# Fitting a nanobody to the tryptophan face of a phage protein

A tryptophan sat in the middle of the site, on one of the target's β-strands, with a glutamate and a proline close by. The target was a phage protein, and the binder was a 120-residue nanobody.

Target sequence: MRLKKNRLKPYLLKKHQTIKTNEGLKRTSYSDEGVTIYAEIWPASGNVQAELYGQRLSYILNALVERDTTINELDGLCIDSDDVTHKVISIKTYSNHKVLELEDVRNR

Starting nanobody: QVQLVESGGGMVQPGGSLRLSCAASGFTIEEYSMSWVRRAPGKGPEWVSVISAYDDFTSYADSVEGRFTISRDNAKNTLYLQMNSLKPEDTALYYCARLSRTRPGRYDYWGQGTQVTVSS

Predicted structure:
């Protein structure tokens, strides 16, 4: 394995769950407990200028994780927060790592 | 003081190639993950590619994968982007950016950008 762990930082991952509302609709929810994963995160499209001006837009972040990281699409990641801020929308798996796409789920 | 200086942009026809350079000073480029980010006319910034600190792991936006190659020369403290099979939609101001080690998902330093124009 060639990844150097000093660039990876810990983040809380919460597993997605599907719950049924009183009206019978299905909604995504997250487990109350989370597991720690290690990742390096960088901006994808659309979010660079918002850092400078404080304006929030819907953004995609990318994340690099080790291949043995247990993670599924729709799981929630807590970035600079105790609450889920981003959901996993895709996972590309490579020989020794995974690259995730993360979509911001927070209300504006 | 940290500086990033891009060069190598220019005008090229569709199907052509260019190599961009980003000369870094004030820090050791190997110690940071580095990205290329582009801004097309009338659009916000779009991430293009990243190369990891210390390792050579790379990732690319879907729109450029297979055509662009990010690389780093640690001895010259310089980041590169080799761009092949250029398309008109690749026309943009290209920046190199240093990924923050303290703020997840953020860049802490940018270059001034170098213009790439792909047109007939």
């Amino acid at each position: 394995m060639r990844l150097k762990k000093n660039r990876l930082k810990p983040y809380l991952l919460k597993k997605h769950q599907t719950i049924k509302t009183n009206e019978g609709l299905k909604r995504t929810s997250y487990s109350d407990e989370g597991v720690t994963i290690y990742a390096e995160i960088w901006p994808a499209s659309g979010n660079v200028q918002a850092e400078l001006y404080g304006q929030r837009l819907s953004y995609i972040l990318n994340a690099l994780v080790e291949r043995d990281t247990t993670i599924n699409e729709l799981d929630g990641l807590c970035i600079d927060s105790d609450d889920v801020t981003h959901k996993v929308i895709s996972i590309k798996t490579y020989s020794n790592h995974k690259v995730l796409e993360l979509e911001d789920v927070r209300n504006r | 003081q940290v500086q990033l200086v891009e060069s190598g942009g220019g005008m090229v026809q569709p199907g052509g190639s260019l190599r961009l350079s980003c000369a870094a000073s004030g820090f050791t480029i190997e110690e940071y993950s580095m990205s290329w980010v582009r801004r097309a006319p009338g659009k916000g910034p779009e991430w293009v590619s990243v190369i990891s600190a210390y390792d050579d792991f790379t990732s690319y936006a879907d729109s450029v994968e297979g055509r662009f190659t990010i690389s780093r020369d640690n001895a010259k403290n310089t980041l590169y982007l080799q761009m092949n099979s250029l398309k008109p939609e690749d026309t943009a101001l290209y920046y190199c950016a240093r990924l923050s080690r303290t703020r997840p998902g953020r860049y802490d330093y940018w270059g001034q950008g170098t213009q790439v124009t792909v047109s007939s």

All structures and binding effects described here came from computational prediction, and none was measured. Residues are numbered sequentially along each chain, not by an antibody numbering scheme.

In the starting model, that tryptophan, Trp42, met the nanobody's Trp47, Val50 and Leu99. All three binding loops, CDR1, CDR2 and CDR3, reached the target, as did part of the framework. A script made each candidate by introducing replacements into the best design so far, called the working design.

## CDR3 and its neighbours along the central strand

The first candidate carried Arg101Pro in CDR3, where the arginine had a backbone hydrogen bond to the target's Lys9. Its predicted interface was about as good as the starting one, so the replacement was not kept. Proline preserved the bond, suggesting that this contact did not need the arginine side chain.

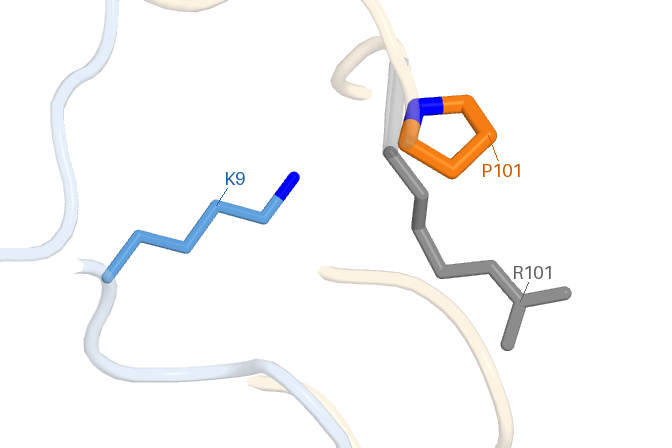
Arg101Pro beside the target's Lys9, with the old side chain in gray, the new one in orange and target residues in blue. Only one of the repeated predictions is pictured each time, with dashes for its possible hydrogen bonds; the discussion ignores those that don't recur across predictions.

Gly105Val added a side chain to a CDR3 position whose backbone was hydrogen-bonded to that of the target's Ile41. With valine introduced, binding was expected to stay about the same, and glycine remained. Valine lay against target residues Ile41, Trp42, Pro43, Leu57 and Leu61, but the backbone bond was no longer seen, and the nanobody's Pro104 lost the target's Ile79. Gains and losses may have cancelled.

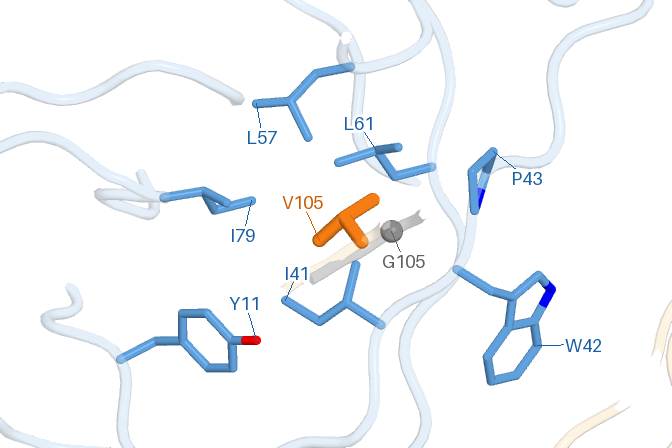
Gly105Val among the target's Ile41, Trp42, Pro43, Leu57 and Leu61.

Tyr107Thr removed a CDR3 ring that rested on the target's Pro43. With threonine in place, the nanobody was predicted to bind less well, and the candidate was dropped. It could not be placed reliably on the target. Aromatic rings often stack well on proline, and threonine was perhaps too short to substitute.

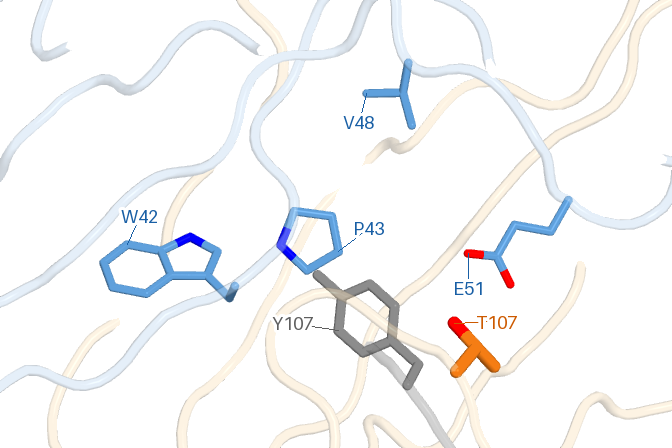
Tyr107Thr near the target's Trp42, Pro43, Val48 and Glu51.

The next candidate paired Ser33Asn in CDR1 with Arg106Asn in CDR3. The serine had donated a hydrogen bond to the target's Glu40, while the arginine only grazed its Pro43. The pair underperformed the working design in the prediction and was set aside. No trustworthy binding arrangement emerged. The larger asparagine might have upset the Glu40 bond, but either replacement could have been responsible.

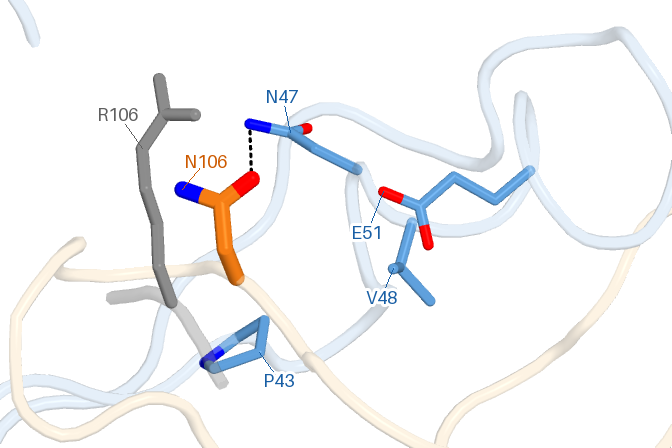
Arg106Asn, one of the paired replacements, near the target's Pro43, Asn47, Val48 and Glu51.

Ser59Met and Tyr107Ile also came together, altering a CDR2 serine that brushed the target's Trp42 and Val99 and the tyrosine over its Pro43. Computed affinity fell, and neither was retained. The complex was too uncertain to read contacts from. Losing the ring would fit the threonine result, although the methionine's effect could not be separated out.

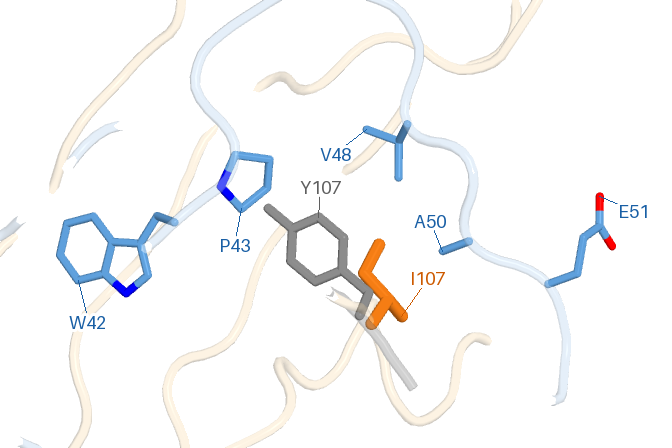
Tyr107Ile with the target's Trp42, Pro43, Val48, Ala50 and Glu51.

Arg101Asn put a small, neutral amide at the position bonded to the target's Lys9. The modelled interface was roughly equal to that of the working design, which stayed unchanged. The backbone bond survived again, and the positive charge appeared dispensable.

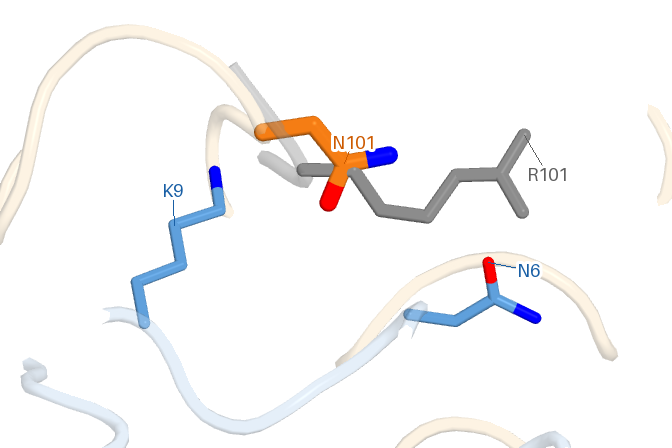
Arg101Asn beside the target's Asn6 and Lys9.

## CDR2 and CDR3 around the tryptophan

Ser52Ile and Arg106Ile exchanged two polar residues for branched hydrocarbons. In CDR2, Ser52 had leaned on the target's Arg7 and hydrogen-bonded to it; in CDR3, Arg106 had made only glancing contact with the target's Pro43. Once both were introduced, predicted binding improved greatly, and this candidate became the working design.

Ile52 now met the target's Leu64, Ile106 met its Leu57, and the nanobody's Phe57 gained contact with the target's Tyr94. Covering more nonpolar surface was the likely benefit, though neither isoleucine was tested alone.

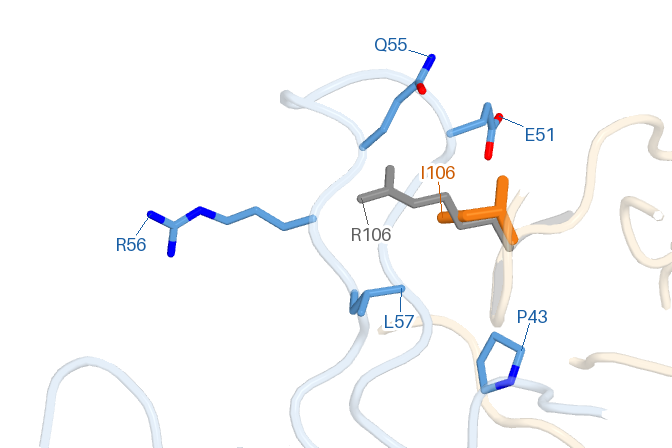
Arg106Ile, one of the paired replacements, with the target's Pro43, Glu51, Gln55, Arg56 and Leu57.

Leu99Arg changed the CDR3 leucine that nestled against the target's Glu40 and Trp42. With arginine there, the nanobody was expected to bind far more weakly, so leucine stayed. The model offered no dependable placement. A salt bridge to Glu40 might have looked possible, but a long, charged side chain probably fitted poorly into the packing around the tryptophan.

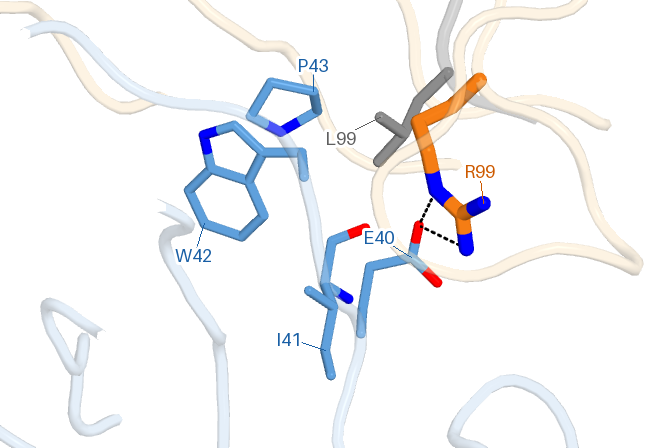
Leu99Arg beside the target's Glu40, Ile41, Trp42 and Pro43.

## The CDR3 loop near Lys9 and Tyr11 of the target

Arg101Lys conserved the positive charge at the residue whose backbone bonded to the target's Lys9. It matched the working design in the prediction and was not adopted. Lysine made the same bond, as expected of a contact formed through the main chain.

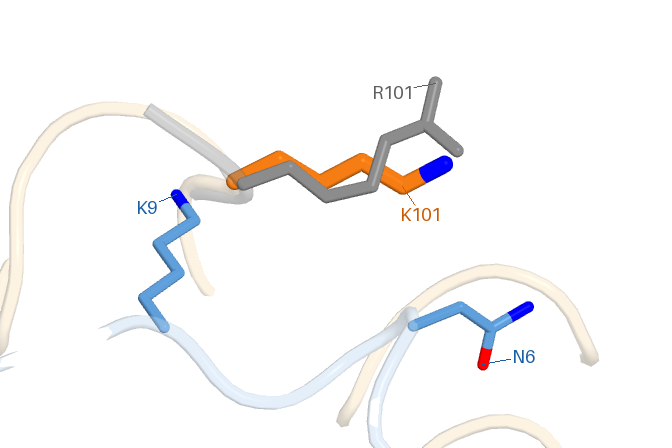
Arg101Lys next to the target's Asn6 and Lys9.

Pro104Leu altered a CDR3 residue tucked against the target's Tyr11, Ile79 and Asp80. Predicted affinity worsened, and proline was retained. Leucine touched the target's Lys9, Tyr11 and Asp80 but not Ile79. The nanobody's Tyr107 gained a hydrogen bond to the backbone of the target's Pro43, while Gly105 lost its backbone pairing with the target's Ile41. Proline's rigid ring may have held the neighbouring glycine in position.

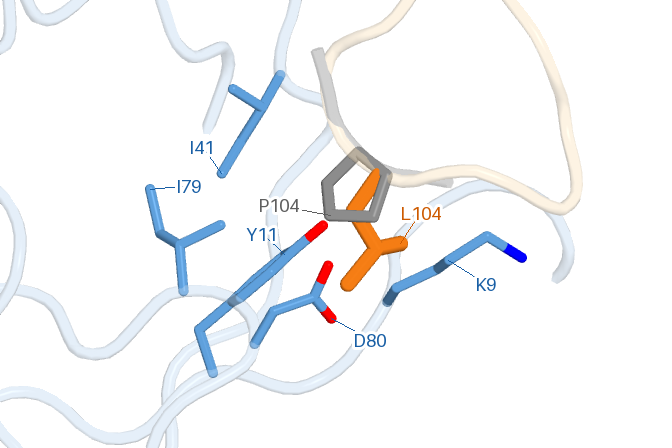
Pro104Leu among the target's Lys9, Tyr11, Ile41, Ile79 and Asp80.

## The two flanks of the central strand

Ile52Asp placed a carboxylate where the CDR2 isoleucine had contacted the target's Leu64. The computed interface was far worse than the working design's, and the candidate was discarded. Its position on the target was unresolved, but a charge beside leucine would plausibly have given up water for little in return.

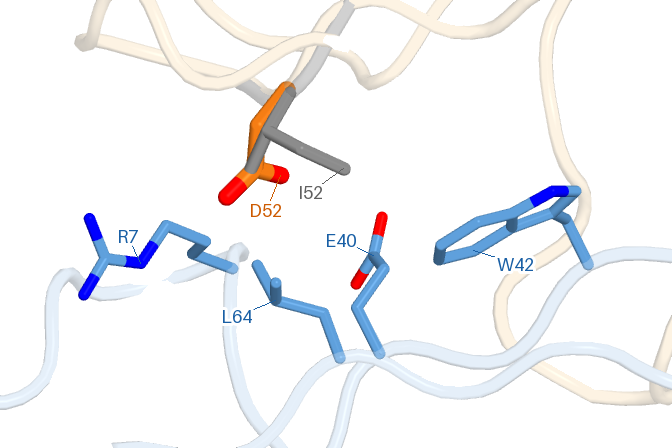
Ile52Asp laid onto the earlier design's pose, with the target's Arg7, Glu40, Trp42 and Leu64.

Ile52Thr was a milder change at the same contact with the target's Leu64, keeping the branch in a smaller, more polar side chain. When it was introduced, predicted binding weakened sharply, so isoleucine stayed. Threonine scarcely reached the target's Glu40 and Leu64, and the nanobody shifted. Its Asp62 and Glu65 lost their salt bridges to the target's Lys92, and its Tyr107 left the target's Val48. Together with aspartate, this suggested a need for nonpolar bulk at position 52.

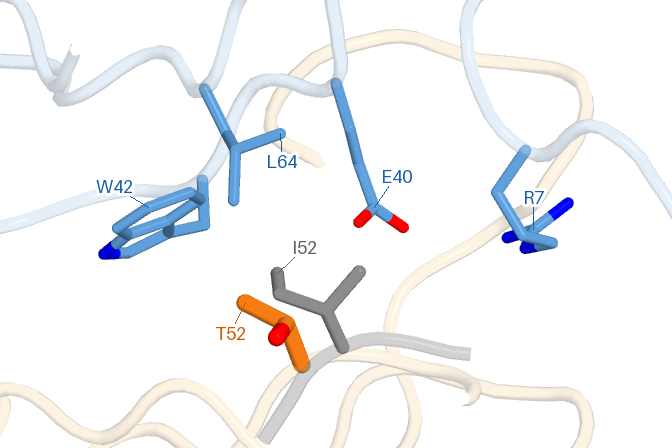
Ile52Thr near the target's Arg7, Glu40, Trp42 and Leu64.

Tyr107Pro replaced the CDR3 tyrosine, which in this working design covered both Pro43 and Val48 of the target. With proline in place, modelled binding was much poorer, and the replacement was rejected. Proline merely skimmed the target's Glu51. The nanobody's Trp47 and Ile52 picked up contacts, but its Leu99 lost the target's Glu40. As with threonine and isoleucine, the missing aromatic ring was a likely cause, perhaps compounded here by backbone strain.

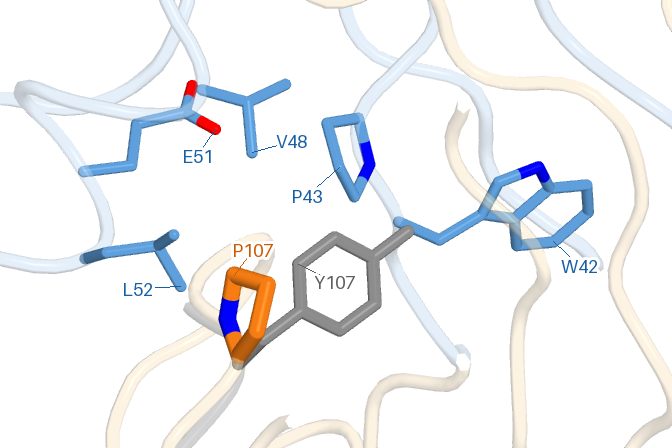
Tyr107Pro with the target's Trp42, Pro43, Val48, Glu51 and Leu52.

## The loops facing Arg7 and His97 of the target

Asp55Gly removed a CDR2 side chain that had begun in a salt bridge with the target's Arg7 and now hydrogen-bonded to its His97. The candidate was predicted to underperform the working design and went no further. Glycine had no consistent partner. The nanobody's Phe57 also lost the target's Tyr94 and Val99, and the Glu65 salt bridge to the target's Lys92 disappeared. Aspartate may therefore have helped to position the surrounding loop.

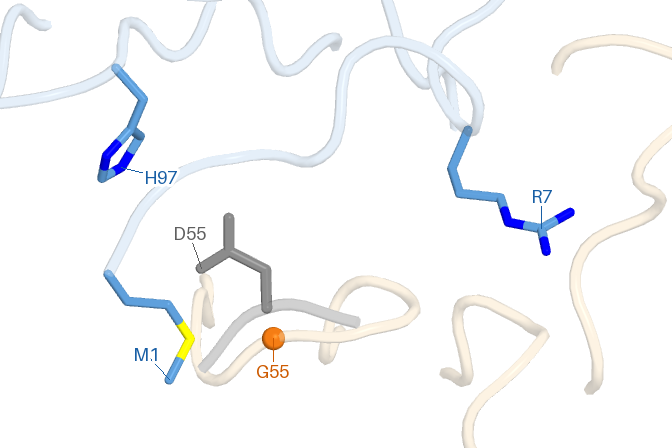
Asp55Gly with the target's Met1, Arg7 and His97.

Arg101Pro came up again, now alongside both isoleucines, with the arginine still making its backbone bond to the target's Lys9. Predicted affinity improved, and this became the working design. Proline kept the bond and also pressed against the target's Arg7. That arginine gained a backbone hydrogen bond from the nanobody's Glu31 and contact with its Ala53, while Ile52 reached the target's Trp42.

The same replacement had been neutral in the starting design. One possible explanation was that Arg7, no longer engaged by the nanobody's Ser52, was free to settle against new partners.

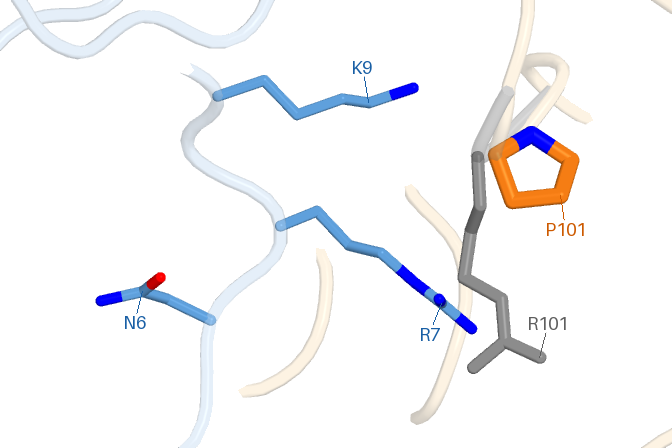
Arg101Pro beside the target's Asn6, Arg7 and Lys9.

## Ring side chains in CDR2 and CDR3

Phe57Tyr was combined with Pro101Tyr. The CDR2 phenylalanine had sat among the target's Leu64, Tyr94, His97 and Val99, and the proline had contacted its Arg7 and Lys9. The predicted interface was far poorer, and neither replacement was carried forward.

Tyr57 retained only the target's Leu64 and His97, whereas Tyr101 kept the proline's partners. The nanobody's Tyr54 gained the target's Lys4 and Arg7, but Asp55 lost its bond to the target's His97. The added hydroxyl at position 57 may have fitted badly, though losing proline's rigidity could also have mattered.

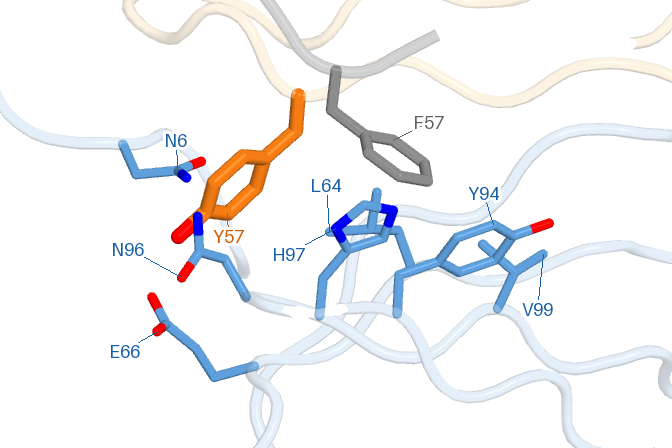
Phe57Tyr among the target's Leu64, Glu66, Tyr94, His97 and Val99.

Another candidate joined Phe57Tyr, at that same patch, with Pro104Gln, replacing the proline that by then touched the target's Tyr11, Ile41, Ile79 and Asp80. With both introduced, binding was expected to weaken greatly, and the working design stood.

Tyr57 contacted the target's Leu64 and Glu66. Gln104 hydrogen-bonded to the target's Tyr11 and kept its Ile79 and Asp80, but not Ile41. New bonds formed elsewhere, yet the nanobody's Ile52, Asp55 and Pro101 lost their respective links to the target's Trp42, His97 and Lys9. Both Tyr57 candidates gave up the target's Tyr94 and Val99, which cast suspicion on that replacement without isolating it.

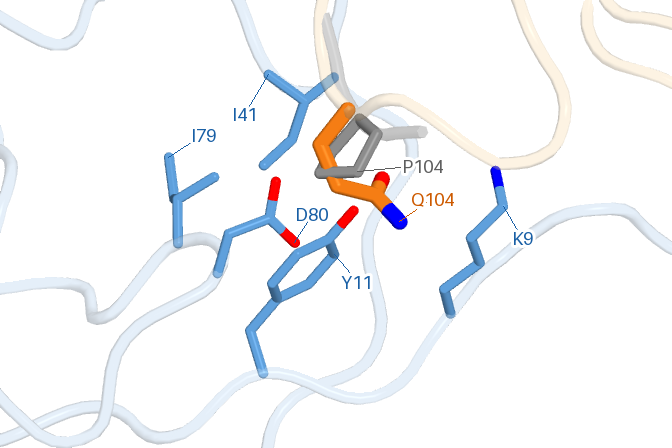
Pro104Gln among the target's Lys9, Tyr11, Ile41, Ile79 and Asp80.

## The whole interface

The best design overall carried Ser52Ile, Arg101Pro and Arg106Ile. It was predicted to bind far better than the starting nanobody, and its interface was modelled with confidence.

Final nanobody: QVQLVESGGGMVQPGGSLRLSCAASGFTIEEYSMSWVRRAPGKGPEWVSVIIAYDDFTSYADSVEGRFTISRDNAKNTLYLQMNSLKPEDTALYYCARLSPTRPGIYDYWGQGTQVTVSS

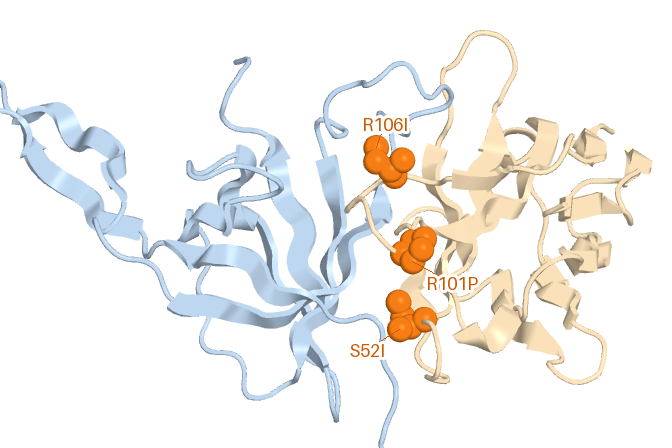
The final complex, with the target in pale blue, the nanobody in pale orange and the side chains that differ from the start as orange spheres.

The predictions favored a binder that covered the target's Trp42 with nonpolar side chains, here Trp47, Val50, Ile52 and Leu99. They favored extending that cover in both directions, with Ile52 and Phe57 over the patch around the target's Leu64 and an aromatic Tyr107 over its Pro43. Ile106 arrived with the large gain, but it had no clear contact in the final model, and its own contribution remained unknown.

Around this core, the preferred design kept polar links from Ser33, Asp55 and Asp62 to the target's Glu40, His97 and Lys92, respectively. In CDR3, proline suited position 104, next to the backbone bond between Gly105 and the target's Ile41. Position 101 tolerated several side chains, with proline offering a predicted advantage only once the isoleucines were present.

The changes to avoid, according to the models, were polar residues at binder position 52, arginine at 99, leucine at 104, and removal of the ring at 107 or the aspartate at 55. Tyrosine at 57 also deserved caution, although it was only ever tried alongside another replacement.